User: The target sequence is: MNRAAENILTRWGISPSDQRLILGVPESENAYEEKGEYIIAIDDALKRLFENPKNIDQFMTMKNYNPPFCGLRPIDLLLSGDIRDFKKAWLAINAVARGHL
The starting minibinder, 79 residues long, is: MSDEFEVEKIIKIFREDIEYFKEKGKESKKKELVKLFLFQFAGLKNIEEILDKAEEKIDEEYLEKFKEVKEALLELVKK

In silico complex, binder last:
């Protein structure tokens, strides 16, 4: 079980039921852990972007009008539970954190 | 209606960031607000109109800093 990722989702204000949609169940061991690593990486990137914890913790639940989010909340991309969507979200956020935008 | 939502959200984010740093005895960082707005809102085709509407509504105590952030953001959005 990836408790670090669950703690991050809770800090972002994600309900327990949505956390299950995002991460799946621990019994799907590889998928669960890989998704958790993406969550941790996203949080690390957000902490590099922002000093104010309100801006860090609210980012994933605020509507984002840039690709790939296109008017959805970044967390909505993760609700699919598809690892490819986790990668899309991470790539977008990490690119900004590295100063590419 | 969707413009009004974005206008109110921008005002709220701006005010809360200013107040967060004020409680810490610090000045809010223009760069953080510019990054936040850029990353979330730069994809809106009418972002300048939305920022102008937010400027009209924001409390006077925040107005000068808001203008600075708006100016910096629009420079980055323009190509």
Where do they meet?

Reply: The target is a Gilvimarinus protein containing an antitoxin Xre/MbcA/ParS-like toxin-binding domain. The binder's first two helices and nearby loops cover its hydrophobic L49, F50, F59 and V96, its polar E51, N52 and N55, and its loop from M62 to P67. All structures and binding effects here are model predictions, so experiments might show otherwise. Substitutions are always in the binder, and each candidate is compared with the running best.

User: Is binding better after D17N+G43S, or not?

Reply: Better, by prediction, so both carry forward. Binder N17 keeps the aspartate's hydrogen bonds to target N52 and N55, without the charge. S43 retains glycine's backbone bond to target N66 and adds another hydrogen bond and some packing there. Either substitution could be responsible.

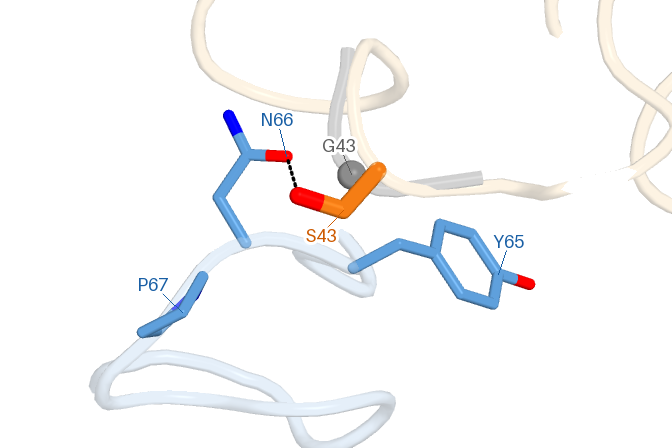
G43S beside target Y65, N66 and P67, with the old side chain gray, the new one orange and target residues blue. Each close-up shows one of several predicted models, with close polar atoms joined by dashes; the text counts only contacts that most of the models share.

User: N17E+K26Y+L36V: keep or toss, binding-wise?

Reply: Toss; predicted binding worsens sharply. Binder Y26 cannot replace lysine's salt bridge to target E51. E17 and V36 keep their predecessors' partners, though E17 brings back a negative charge and V36 offers target F50 less hydrophobic bulk.

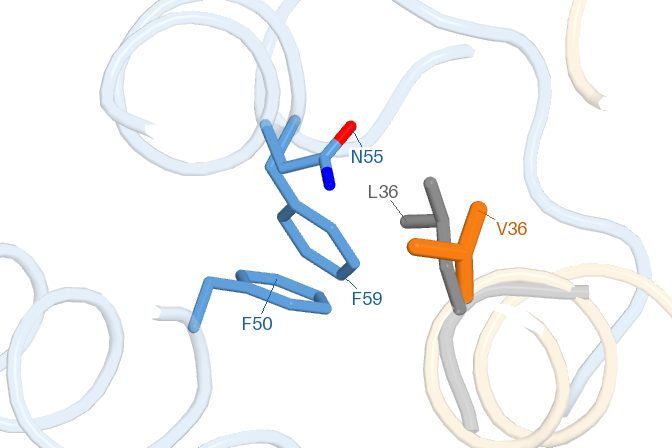
L36V with target F50, N55 and F59.

User: Could you check whether E32D+K35R+F39L gives the target a stronger partner than the running best?

Reply: Yes, a stronger one in the model, and all three stay. The shorter binder D32 preserves the hydrogen bonds around target E51, N52 and N55, but no longer holds its charge close to E51, plausibly easing repulsion. R35 adds packing against target L49 and L101. L39 keeps the phenylalanine's contacts with target L49 and V96 and also meets F59.

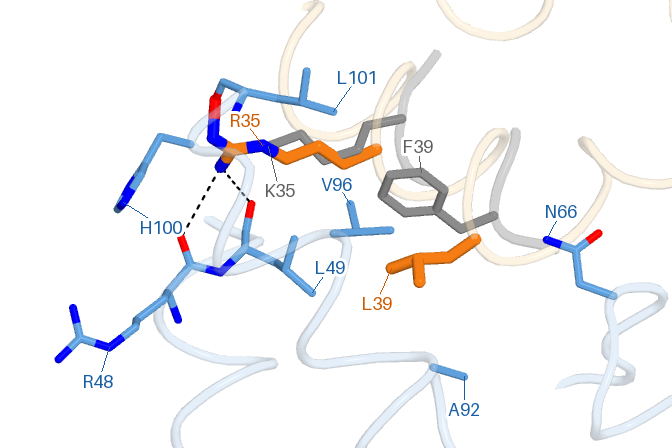
F39L and K35R among target R48, L49, N66, A92, V96, H100 and L101.

User: Tell me plainly whether K9Q+S28K helps or harms binding.

Reply: It is predicted to help, and both join the running best. Binder K9 only grazes target M62 and K63, whereas Q9 hydrogen-bonds to the K63 backbone and removes a positive charge near that lysine. Position 28 has no lasting target contact either way, so Q9 is the likelier contributor.

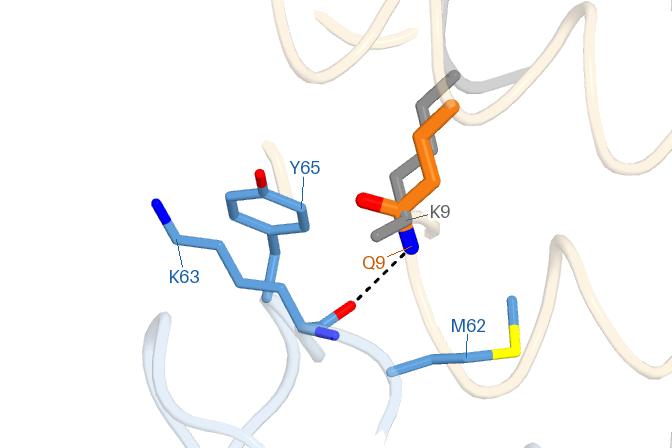
K9Q near target M62, K63 and Y65.

User: Does F21L+L38E make binding better, or not?

Reply: Not. It's predicted to be much worse. The binder's F21 ring rests against target E51 and N52, while L38 touches L101 and bonds through its backbone to N66. Neither replacement holds a steady contact. Leucine may lack the ring's reach, and glutamate is a poor match for a hydrophobic neighbor.

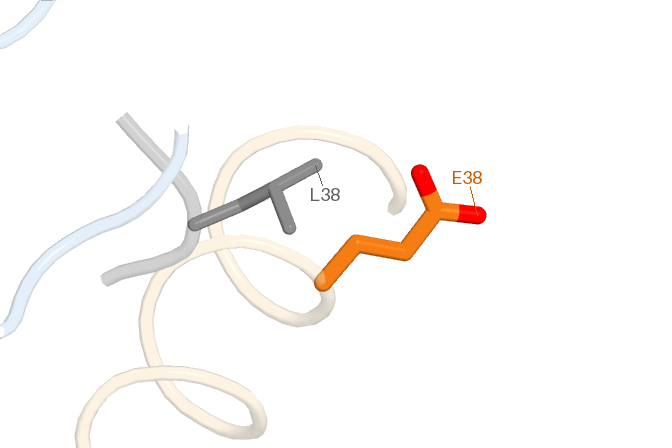
L38E, with the old binder laid onto the new pose and no target residues drawn.

User: Keep or toss L36Y+L39Y?

Reply: Toss; modelled binding falls steeply. Both tyrosines retain the leucines' partners, and binder Y39 adds target F50 and a bond to the L101 backbone. However, binder Q9 loses its bond to target K63, and R35 its packing against L49. Two large rings may crowd this patch, though the contacts don't settle it.

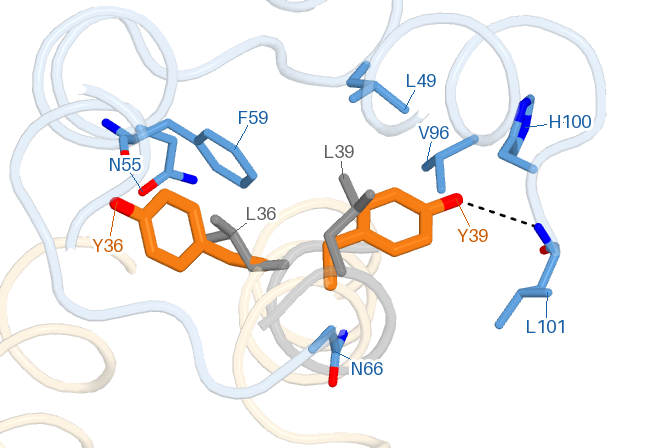
L36Y and L39Y amid target L49, N55, F59, N66, V96, H100 and L101.

User: Would F21H+L39V+L44Y give the target a stronger partner?

Reply: No, a far weaker one is predicted. Binder H21 loses phenylalanine's hold on target E51 and N52, and the shorter V39 no longer reaches target L49. Y44 lies against target Y65 as leucine does. The smaller side chains at 21 and 39 are the likely cost.

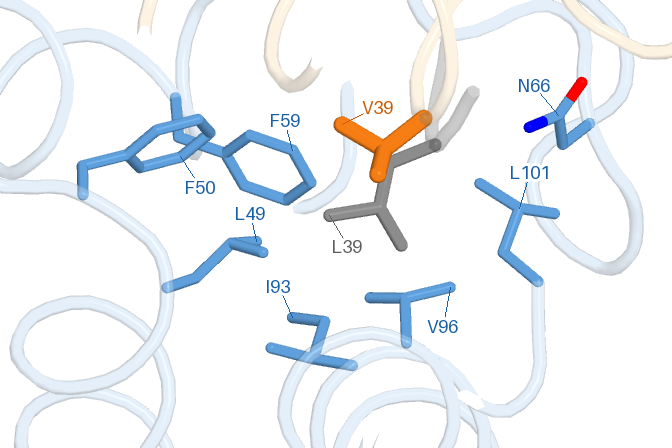
L39V with target L49, F50, F59, N66, I93, V96 and L101.

User: Does N17D+K26R+L44F help or harm?

Reply: It harms predicted binding considerably. Each position keeps its target partners: N52 and N55 for 17, E51 for 26, and Y65 for 44. Binder D32, though, loses its packing against E51 and its bond to N55. An acid at 17 might unsettle the nearby aspartate, but nothing isolates that effect.

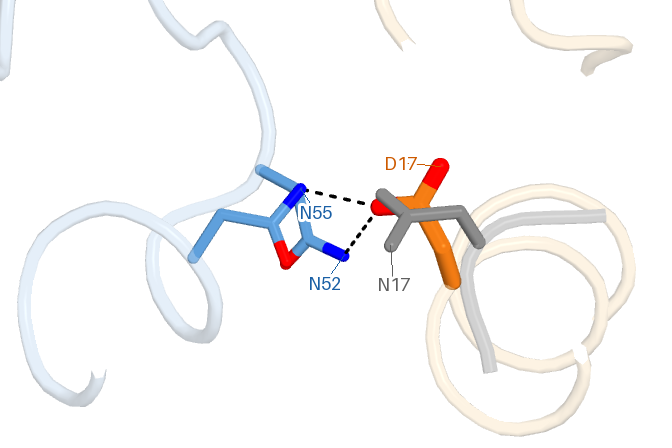
N17D facing target N52 and N55.

User: Is binding better after I13M+F21M?

Reply: No, the prediction is much worse. Binder M13 meets target M62 just as isoleucine does, but M21 only brushes target E51 and loses N52. As with leucine and histidine, the replacement seems unable to supply phenylalanine's broad face.

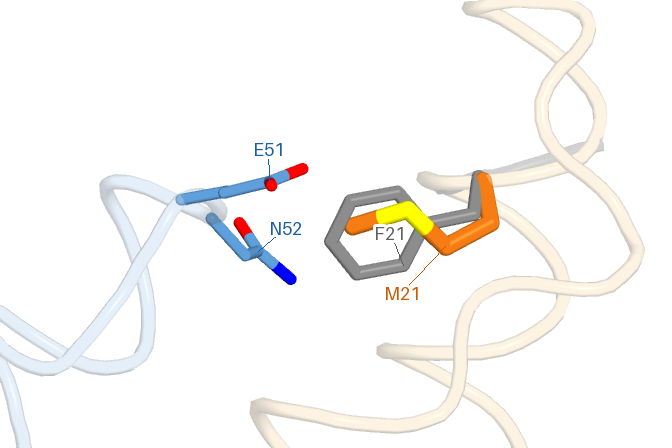
F21M next to target E51 and N52.

User: L39K+S43G: keep or toss?

Reply: Toss; computed binding worsens. Binder K39 bonds to the backbone of target A95 but gives up V96, and brings a charge into hydrophobic surroundings. G43 keeps only its backbone bond to target N66, forfeiting what serine adds.

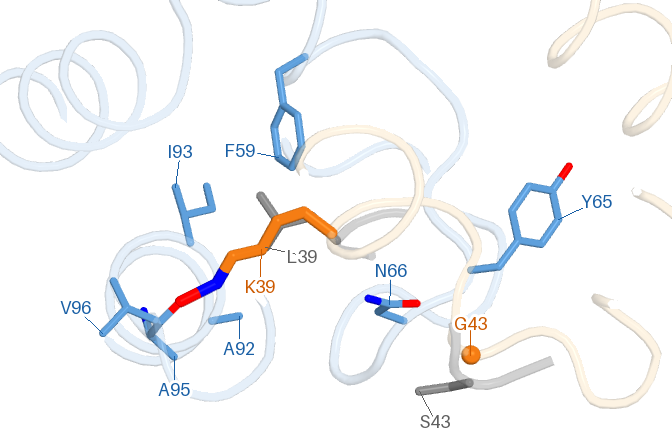
L39K and S43G with target F59, Y65, N66, A92, I93, A95 and V96.

User: Could you check whether D32Y+L39K makes a stronger partner?

Reply: It makes a much weaker one, as modelled. Binder Y32 keeps the aspartate's partners, but F21 loses target E51 and N52, perhaps displaced by the new ring. K39 now holds target L49 and V96 but misses F59, again covering less of the patch than leucine.

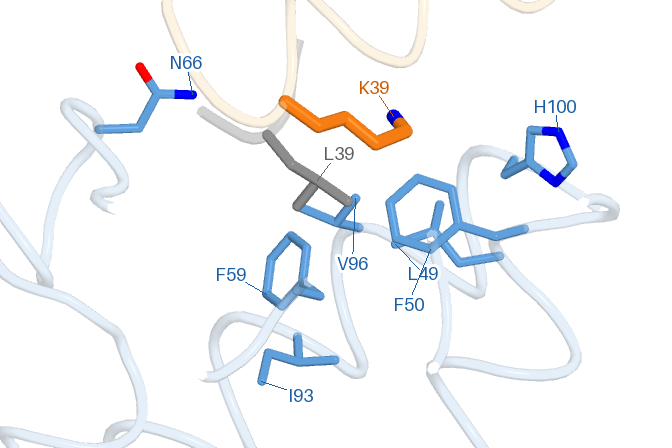
L39K among target L49, F50, F59, N66, I93, V96 and H100.

User: Plainly, does I13M+L39N+F41L help or harm?

Reply: It harms badly, by prediction. The model cannot place this binder reliably, so there are no new contacts to read. In the running best, I13 meets target M62, L39 covers L49, F59 and V96, and F41 lies against Y65. A polar residue at 39 and a missing ring at 41 could both weaken that anchoring.

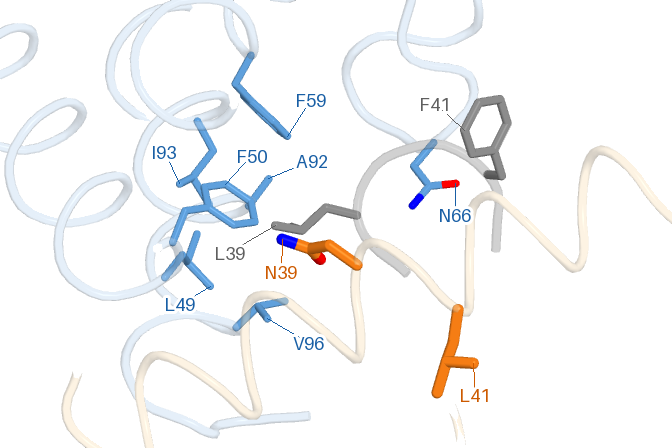
L39N and F41L, laid onto the earlier design's pose, with target L49, F50, F59, N66, A92, I93 and V96.

User: Is binding better after E6Q+K26R, or not?

Reply: Better in the prediction, so both are kept. Binder Q6 still leans on target Y65, and R26 preserves the salt bridge to E51. Elsewhere, binder L38 gains target V96 and S43 bonds to the Y65 backbone, so the benefit may be indirect. K26R also appears in the poorly rated N17D+K26R+L44F, which suggests its companions cause that drop.

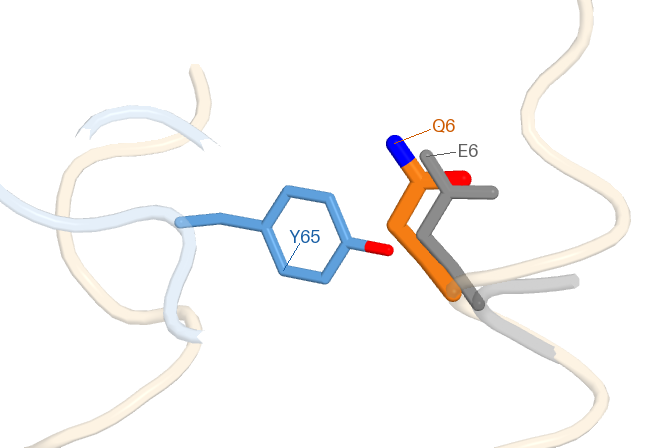
E6Q against target Y65.

User: Q40Y+S43R: keep or toss, binding-wise?

Reply: Toss; expected binding is far worse. Binder Y40 touches target F59 and M62 but loses glutamine's backbone-to-backbone bond with Y65. R43 reaches target P67, yet of serine's hydrogen bonds it keeps only the backbone one to N66. Bulk probably disturbs the close fit along this loop.

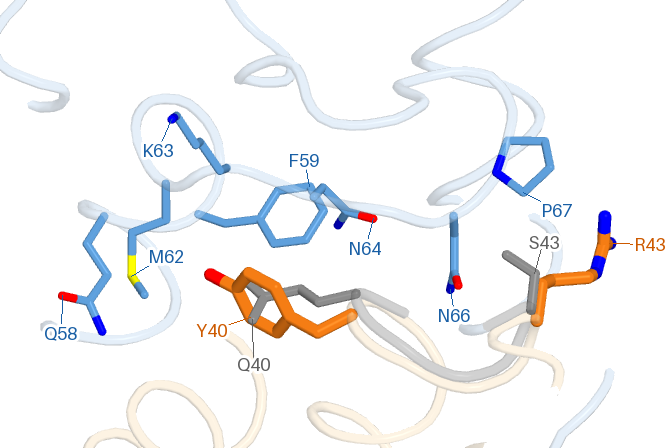
Q40Y and S43R with target Q58, F59, M62, K63, N64, N66 and P67.

User: Does V34I+L39E give the target a stronger partner than the running best?

Reply: No, a much weaker one is predicted. Binder position 34 makes no steady target contact with either residue. E39 loses target L49 and sets a carboxylate against F59 and V96, where shedding its water is probably costly.

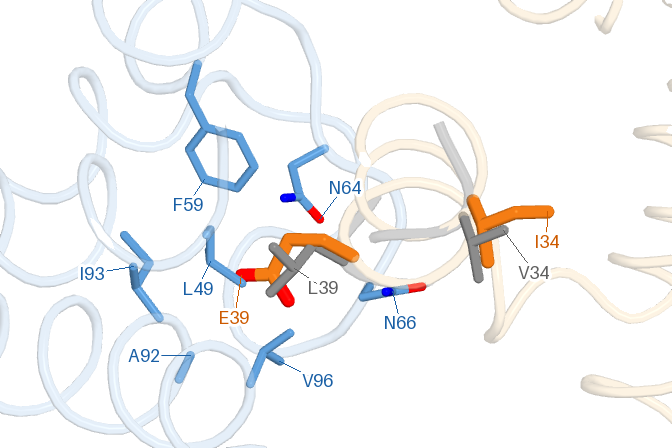
V34I and L39E with target L49, F59, N64, N66, A92, I93 and V96.

User: Tell me whether E16M+Q40K helps or harms.

Reply: It harms modelled binding. Binder M16 meets target K54, where glutamate only skims N52 and Q58. K40 gains bonds to the target backbone at K63 and N66 but leaves F59, while binder S43 loses hydrogen bonds to Y65 and N66. The new contacts apparently don't repay those losses.

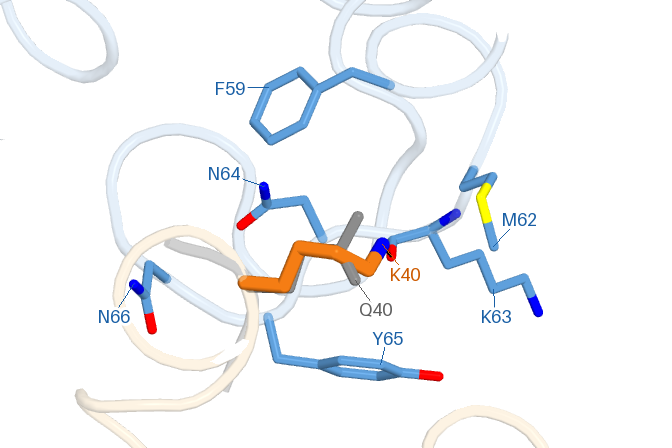
Q40K beside target F59, M62, K63, N64, Y65 and N66.

User: Is binding better after L38R+F41L?

Reply: No, it's predicted to be far worse, with no trustworthy placement of the binder. The substitutions remove binder L38, which sits against target V96, and the F41 ring against Y65. Both candidates carrying F41L lack a reliable pose, which points to that ring without proving it.

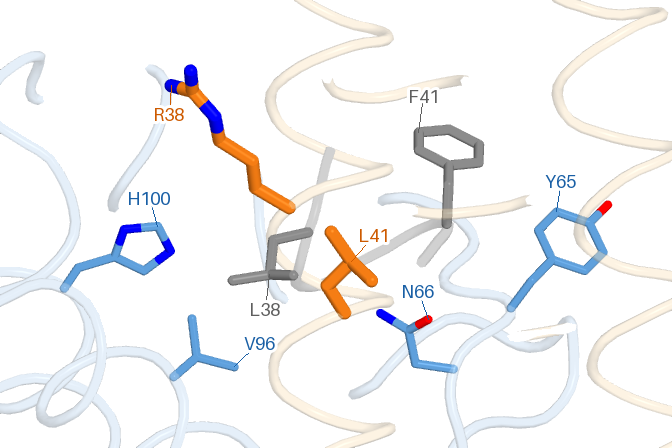
L38R and F41L near target Y65, N66, V96 and H100.

User: And K12D+Y20F: keep or toss?

Reply: Toss; predicted binding worsens. Binder D12 loses lysine's faint touch on target Q58, and F20 meets target N52 and P53 as tyrosine does. Binder E16 gains a salt bridge to target K54, while S43 loses its bond to Y65. These contacts don't clearly explain the decline.

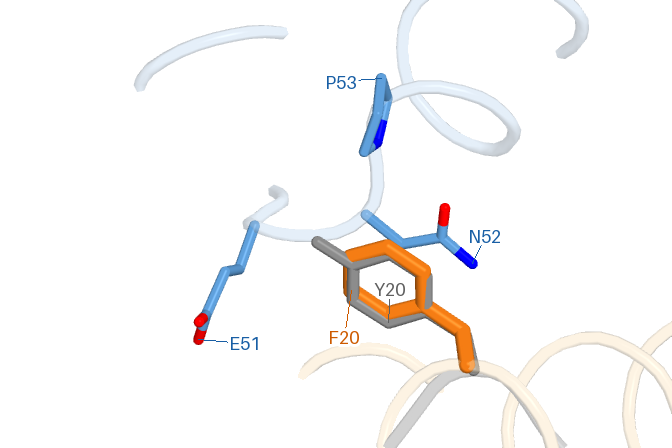
Y20F with target E51, N52 and P53.

User: Which design comes out best overall?

Reply: The one carrying E6Q+K9Q+D17N+K26R+S28K+E32D+K35R+F39L+G43S. It is predicted to bind far better than the start, with a confidently modelled interface.
Its sequence is: MSDEFQVEQIIKIFRENIEYFKEKGREKKKKDLVRLFLLQFASLKNIEEILDKAEEKIDEEYLEKFKEVKEALLELVKK

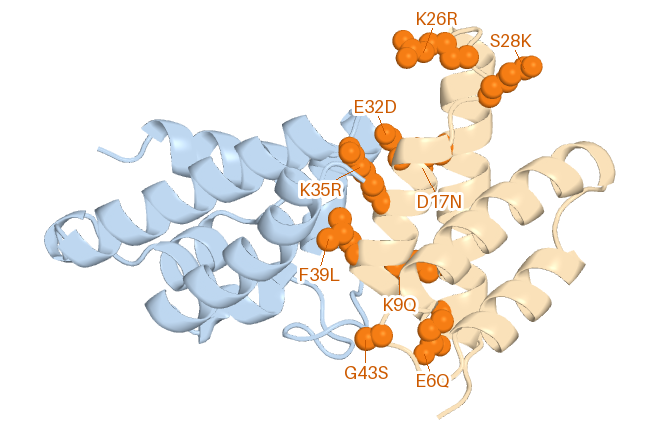
The final complex, with the target pale blue, the binder pale orange and side chains that differ from the start as orange spheres.

User: What does this target want from a binder?

Reply: Substitutions come in groups, so single-position preferences are inferences. The predictions favor leucines at binder positions 36, 38 and 39 over the target's L49, F50, F59 and V96, with R35 reaching L49 and L101. Along the target's K63 to N66 loop, they favor Q9 and Q40 for hydrogen bonds to the backbone, F41 against Y65, and a small hydroxyl side chain at 43. Around target E51, N52 and N55, they favor a neutral amide at 17, phenylalanine at 21, a positive charge at 26 and a short acid at 32.

They disfavor charged, polar or undersized residues at binder position 39, charges at 38, acids at 17, extra bulk at 32, 40 or 43, and replacing the phenylalanines at 21 and 41.